How does a binder grip a surface where greasy side chains sit among charges of both signs? It has to cover the nonpolar groups while leaving nearby polar ones either a partner or access to water. That is the problem posed by this site on FilI, a methanogenesis regulatory histidine kinase from Methanothrix harundinacea.

The target sequence: RDRLLSASAAASYSLLVNYDIDQIIIDVLQLLGEAVEADRAYIFENQTVDGEVLMSQRYEWTKGEVEPQINNPVLQSLPYHPDSSTFYEIISRGRPYVGLVKDLPESERAYLAPQGIVSILIVPIFVEDRLWGFIGFDDCHRERFWSNGEISVLQVAAGSIGGAFIR

The starting binder, a nanobody: DVQLVESGGGLVQPGGSLRLSCAASGFTFSRYAVGWFRQAPGKEREFIGAISTSGGRTYYAVSEKGRFTISRDNSKNTLYLQMNSLRPEDTAVYYCAASYYWTDYYDYDYWGQGTLVTVSS

Predicted complex (target, then binder):
Amino acid sequence: RDRLLSASAAASYSLLVNYDIDQIIIDVLQLLGEAVEADRAYIFENQTVDGEVLMSQRYEWTKGEVEPQINNPVLQSLPYHPDSSTFYEIISRGRPYVGLVKDLPESERAYLAPQGIVSILIVPIFVEDRLWGFIGFDDCHRERFWSNGEISVLQVAAGSIGGAFIR
Amino acid sequence: DVQLVESGGGLVQPGGSLRLSCAASGFTFSRYAVGWFRQAPGKEREFIGAISTSGGRTYYAVSEKGRFTISRDNSKNTLYLQMNSLRPEDTAVYYCAASYYWTDYYDYDYWGQGTLVTVSS
Repeated sequence: RDRLLSASAAASYSLLVNYDIDQIIIDVLQLLGEAVEADRAYIFENQTVDGEVLMSQRYEWTKGEVEPQINNPVLQSLPYHPDSSTFYEIISRGRPYVGLVKDLPESERAYLAPQGIVSILIVPIFVEDRLWGFIGFDDCHRERFWSNGEISVLQVAAGSIGGAFIR
Repeated sequence: DVQLVESGGGLVQPGGSLRLSCAASGFTFSRYAVGWFRQAPGKEREFIGAISTSGGRTYYAVSEKGRFTISRDNSKNTLYLQMNSLRPEDTAVYYCAASYYWTDYYDYDYWGQGTLVTVSS
């Protein structure tokens, strides 16, 4: 997709010339979210507490009418629950997590359906071969197909984001 | 053990029709999106189309729209490909594959062995 490739290039450039990393990341989320026509774009960061990996939402962009989740306390220090969910297994191996929320296991739907999410795409972010976190995109209106081309370009963008956090 | 077994391949004349089946075992078929791929001799494997876990959504490669129909029967753990108006260019080994998520992303979790379709007079 020509539009998504252009957005990914602009995002990578903005991350290279950064002065305010927090504002740059929000601008990148808007650029990518608009390019894929998502309703939300967001970044979660992992932290390890007593040997357990927890995820916390750090950044969010929303399209107009869509309810933001950035202040939702349920999305802070949230366990991955690897015994009852395949999410961690998928993204920790570097694979995107993608699907229709109605088709996902109950353990995953329980988080996603109350947020109004219909279709979801998650791309992992690695820093120095560790799963640092992930970037996500929600469609709250459509049961959409996420193409290999879209996923591949967003995987490159996730790498650029990971590179920025090294600094 | 996980198995995907294609069947229904064979020799067919141009303009003919053929229905391929893919029988699944060893995993919860209804939890996976499933798709069809093909590989002609000397060419890279090509995505044909995919169907969501419930069967409610299908996606076809643009060049295949209108001639091929993908369906699934979760009660029989079976995926189908109906191919109509076959051409010599459709000659290939046809593979079914299963993925946790619904996409044309080629890193599918499970793959069948393939069934040969030959379109020739």

Residues are numbered sequentially along each chain, not by an antibody scheme. All structures and binding changes here are computed predictions, not measurements. Each variant is made from, and compared with, the best design so far: the incumbent.

Is the D104L, Y106K variant likely to gain or lose affinity? Neither, by prediction. These mutations remove an acid and add a base in the binder's CDR3 loop, but the model finds no convincing placement with or without them. The starting design stays.

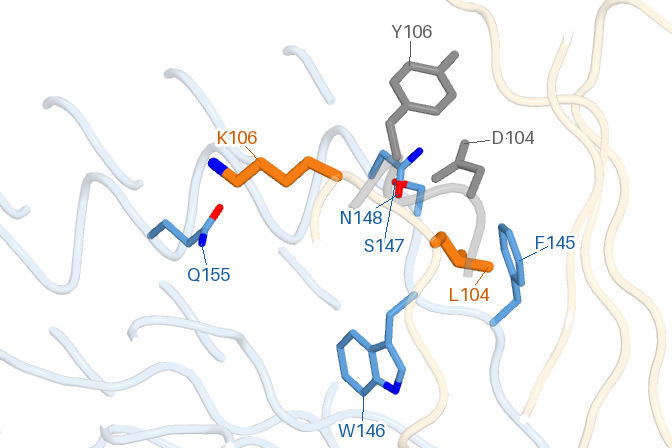
D104L and Y106K near target F145, N148 and Q155, with old side chains gray, new ones orange and target residues blue. Here and below, any dashes link polar atoms that lie close in one sampled model; the text goes by what most predictions agree on, which may be fewer bonds.

How does Y106S rate as a change to binding? Neutral, most likely. Trading this CDR3 ring for a small hydroxyl leaves the binder just as poorly placed, with no contacts to interpret.

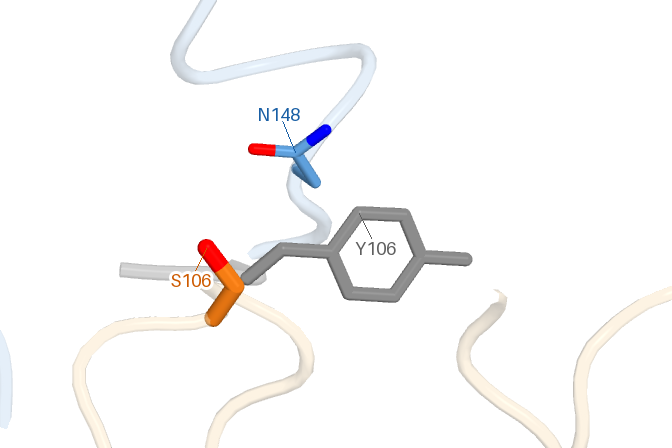
Y106S with target N148.

Would R57Y with Y100R make the binder hold on more firmly? Yes, far more firmly, the model predicts. A defined complex appears, with Y57 in CDR2 lying against target R142, E143 and R144. Removing a positive charge beside those arginines might help, while R100 in CDR3 finds no lasting partner. Neither mutation can take sole credit, and both enter the new incumbent.

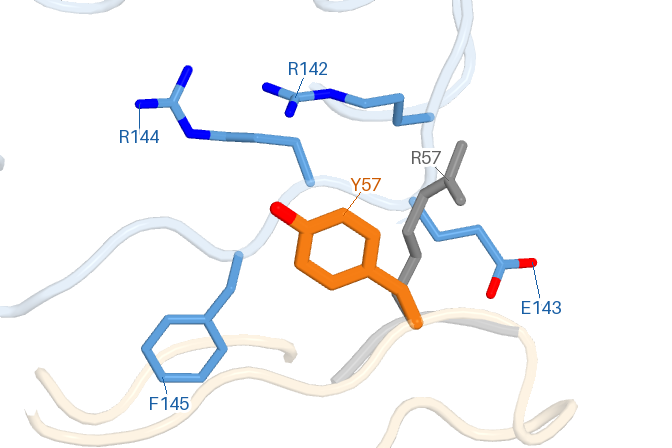
R57Y with target R142, E143, R144 and F145.

Would the binder bind better or worse after Y57S and Y101L? Worse, by prediction. Of the tyrosine's contacts, S57 keeps only target E143. L101 in CDR3 rests on target I90 and V98, where Y101 only grazed V98, but hydrogen bonds from binder T53 to target K102 and binder S54 to target E143 disappear. Either mutation could be responsible, and both are dropped.

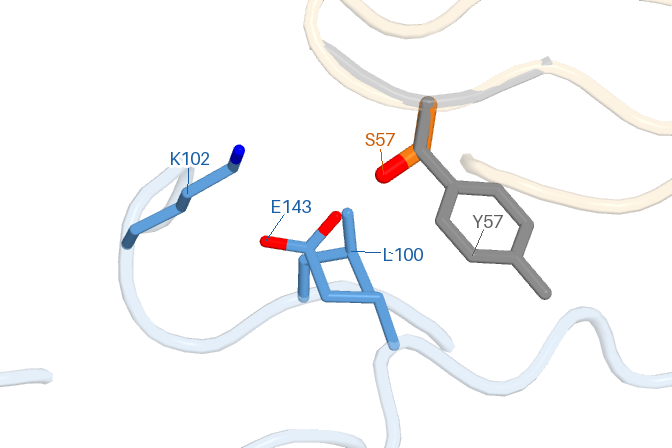
Y57S with target L100, K102 and E143.

Which way do V34M, Y57S and V62D shift affinity? Neither way, in the model. S57 covers less than tyrosine but hydrogen-bonds to target E143, framework D62 gains a salt bridge to target R1, and position 34 stays off the interface. Elsewhere, CDR2 loses hydrogen bonds to E143. Gains and losses may cancel, and the incumbent stands.

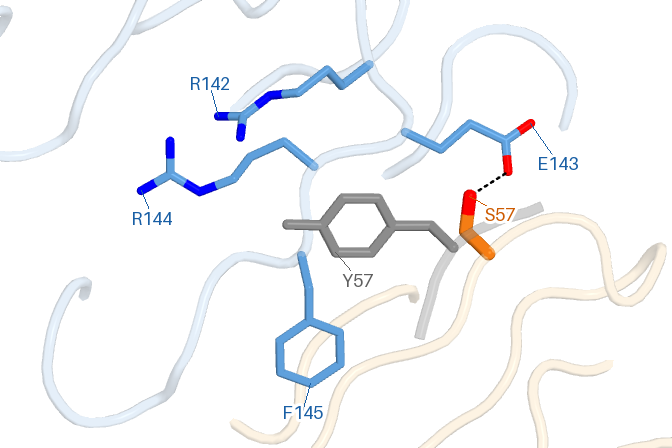
Y57S beside target R142 through F145.

True or false: Y59L, W102I, Y105Q and Y106S together would cost binding. True, and the predicted loss is large. In the incumbent, Y59 lies on target F145, W102 on target L100, R144 and F145, and both Y105 and Y106 on target P96. The CDR3 residues also supply hydrogen bonds. With these aromatics replaced, no reliable complex forms, suggesting that they matter as a group.

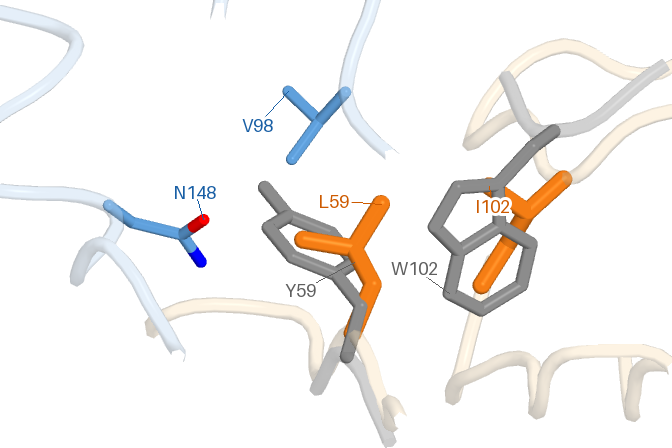
W102I and Y59L with target V98 and N148.

Is a variant with Y57S, S99T and Y108F likely to gain or lose affinity? It is predicted to lose a great deal. The binder no longer settles on the target, although neither S99 nor Y108 had a steady contact and Y57S was tolerated earlier. The contacts do not explain this; perhaps the conservative CDR3 changes disturb the loop's shape.

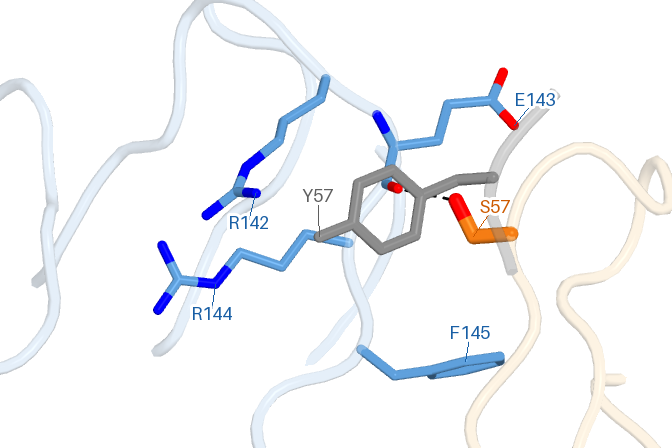
Y57S alongside target R142, E143, R144 and F145.

How do V34M, Y57S, V62D and D107E rate together? Slightly beneficial, the model suggests, and they are carried forward. S57 again trades broad packing for a hydrogen bond to target E143, while the other mutated residues make no steady contact. Only D107E separates this from the earlier neutral variant, so the longer CDR3 acid may help indirectly.

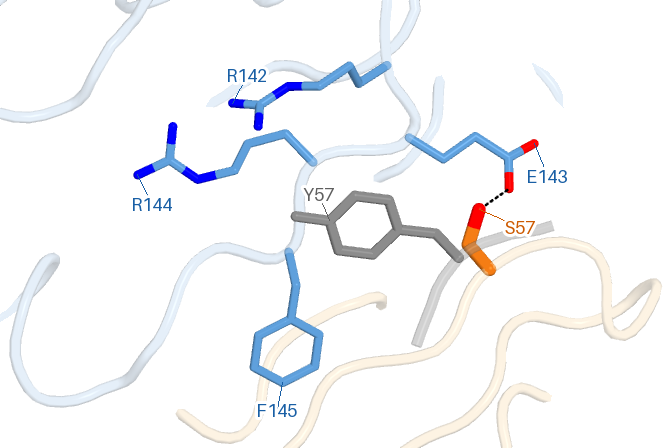
Y57S with target E143 and its neighbors R142 and R144.

With A33H, S99V and R100K, would the binder hold on more firmly? No, less firmly, by prediction. H33 in CDR1 reaches target D103 with a hydrogen bond that alanine's side chain cannot make, and positions 99 and 100 remain without partners. However, binder Y106 loses its packing on target P96, and CDR2 loses hydrogen bonds to target K102 and D103. The incumbent stays.

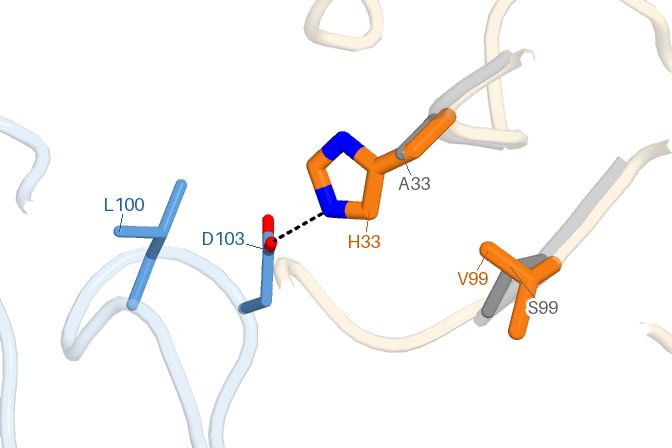
A33H and S99V with target L100 and D103.

Would binding be better or worse after just A33H and R100K? Better, the model says, making this the incumbent. H33 again bonds to target D103, which K100 now brushes. Binder Y106 keeps its packing and gains a hydrogen bond to the backbone of target V98. The comparison isolates S99V as the previous variant's liability, possibly because a branched side chain distorts CDR3.

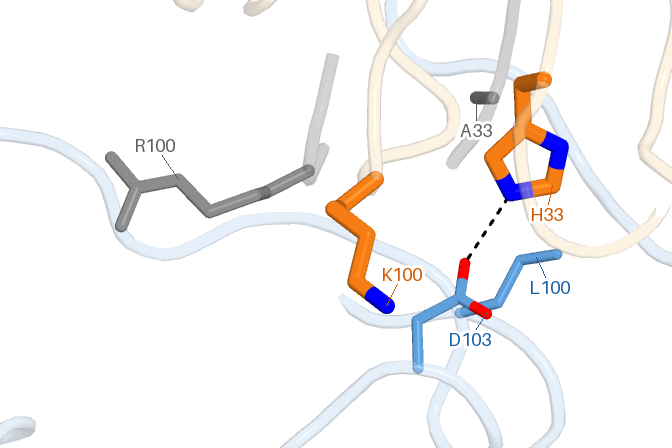
A33H and R100K with target L100 and D103.

In which direction do R31S, T53D and K100Q move affinity? Neither; it is expected to hold. Where T53 only skimmed target K102, D53 forms a salt bridge, but it also sits near the negative target D103, which may offset the gain. Binder position 31 stays out of contact, and Q100 touches D103 as lightly as lysine did. Nothing is kept.

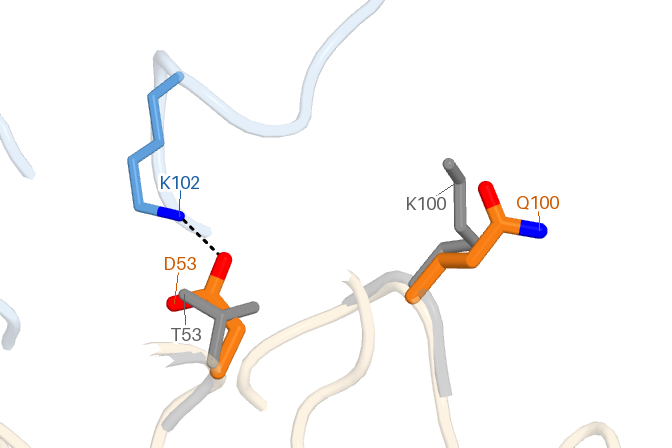
T53D and K100Q with target K102.

True or false: R31S and T53D alone would cost some binding. False; predicted binding is retained, without improving on the incumbent. D53 again pairs with target K102, this time close to both target D103 and E143. Lysine versus glutamine at binder position 100 evidently matters little.

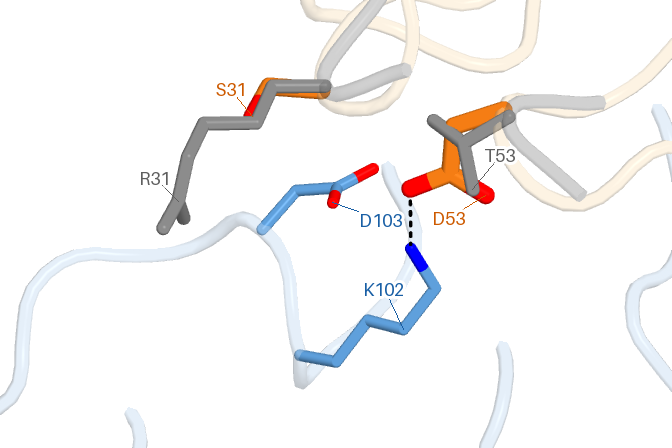
T53D and R31S with target K102 and D103.

Should Y59F with D104W gain or lose affinity? A large loss is predicted, with no dependable complex left. Binder D104 had nestled against target F145, S147 and N148, hydrogen-bonding to the N148 backbone, and tryptophan may be too bulky there. But binder Y59, which lay on F145, also loses its hydroxyl, so the blame cannot be assigned.

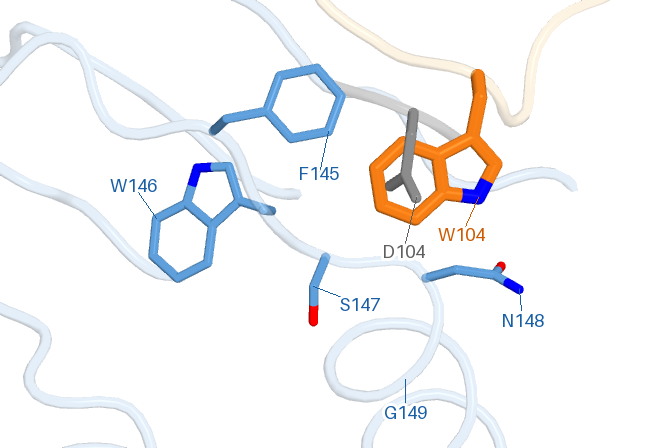
D104W with target F145 through G149.

How does T53D rate when paired with S54R? Most likely neutral for predicted binding. D53 brings the same attraction to target K102 and the same proximity to target D103. Arginine at binder position 54 finds no more of a partner than serine did, and the incumbent remains.

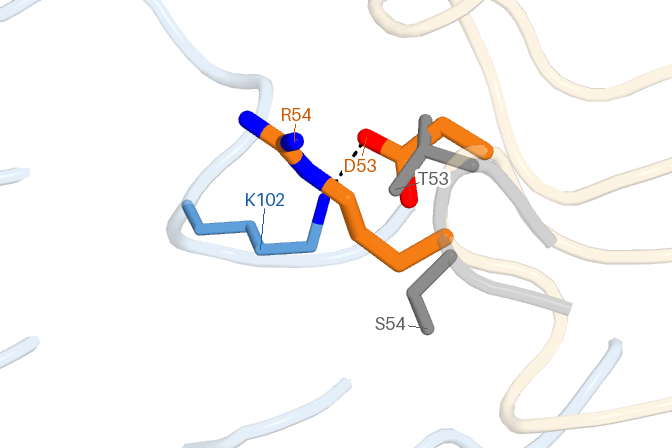
T53D and S54R with target K102.

Would R31D with T53D give a firmer hold? Yes, slightly firmer in the model, and both are kept. D53 once more turns a glancing contact with target K102 into a salt bridge. Position 31 in CDR1 has no steady contact before or after, yet aspartate there edges ahead where serine did not. A longer-range electrostatic effect is one possibility.

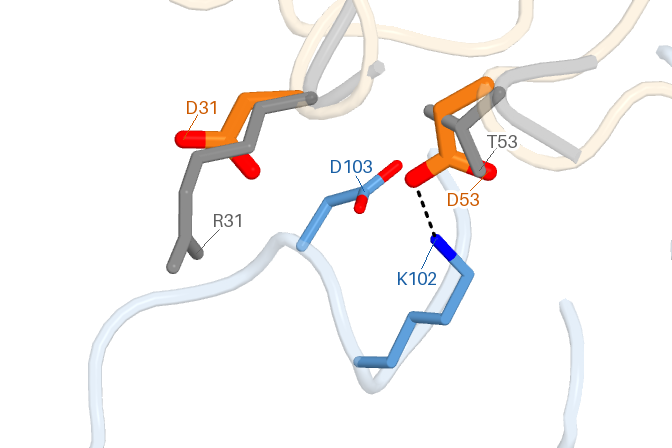
T53D and R31D with target K102 and D103.

Would the binder do better or worse after D53Y? Worse, according to the prediction. Tyrosine lies against target K102 and hydrogen-bonds to it, but the salt bridge goes, as does packing of binder W102 on target E143 and binder D104 on target S147. A compact acid seems to suit this spot better than a large ring, so D53 stays.

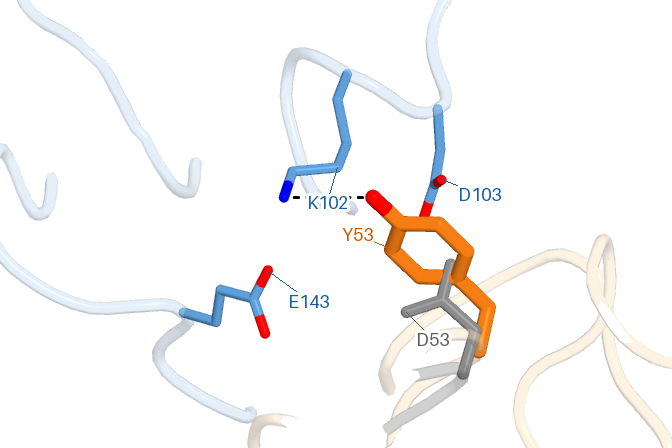
D53Y with target K102, D103 and E143.

Which way do D31R, A50V and D62V push affinity? Downward, the model predicts. V50 meets target F145 as alanine did, V62 gives up a faint contact with target R1, and R31 has no partner. Binder W102 also slips off target E143. Crowding at F145 or the loss of negative charge could be responsible, and the variant is set aside.

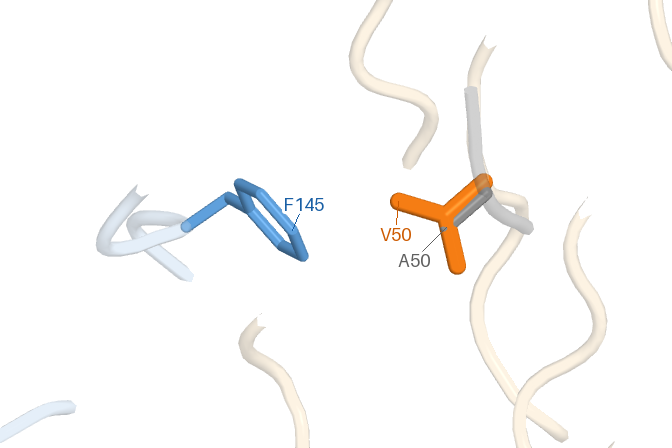
A50V with target F145.

The best design is therefore the incumbent established by R31D and T53D. It also carries A33H, V34M, R57S, V62D, Y100K and D107E relative to the start, and is predicted to bind far better, with a confidently modelled interface.

Its sequence: DVQLVESGGGLVQPGGSLRLSCAASGFTFSDYHMGWFRQAPGKEREFIGAISDSGGSTYYADSEKGRFTISRDNSKNTLYLQMNSLRPEDTAVYYCAASKYWTDYYEYDYWGQGTLVTVSS

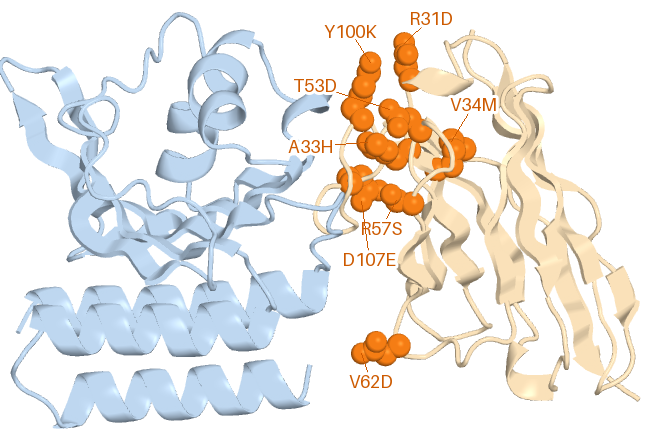
The final complex, with the target pale blue, the binder pale orange and side chains that differ from the start as orange spheres.

What does this target want from a binder? The predictions favor an aromatic CDR3 that combines packing with hydrogen bonds. Binder W102 covers target L100, E143 and F145, Y105 lies on target P96 and I151 while bonding to Q155, and Y106 engages the target backbone at P96 and V98. Between them, the small polar T103 and D104 bond to the backbone of target W146 and N148. Binder F47, A50 and Y59 gather around target F145.

At the charged rim, the predictions favor modestly sized polar partners: binder H33 for target D103, D53 for target K102 and S57 for target E143. Each was kept alongside other mutations, and the salt bridge does not guarantee a gain. Acids at binder positions 31 and 107 may add a little without steady contact.

The predictions argue against stripping the interface aromatics together, putting tyrosine at binder position 53, or combining a bulky residue at 104 with Y59F. They also favor keeping serine at binder position 99 over a branched residue, even though it has no steady contact with the target.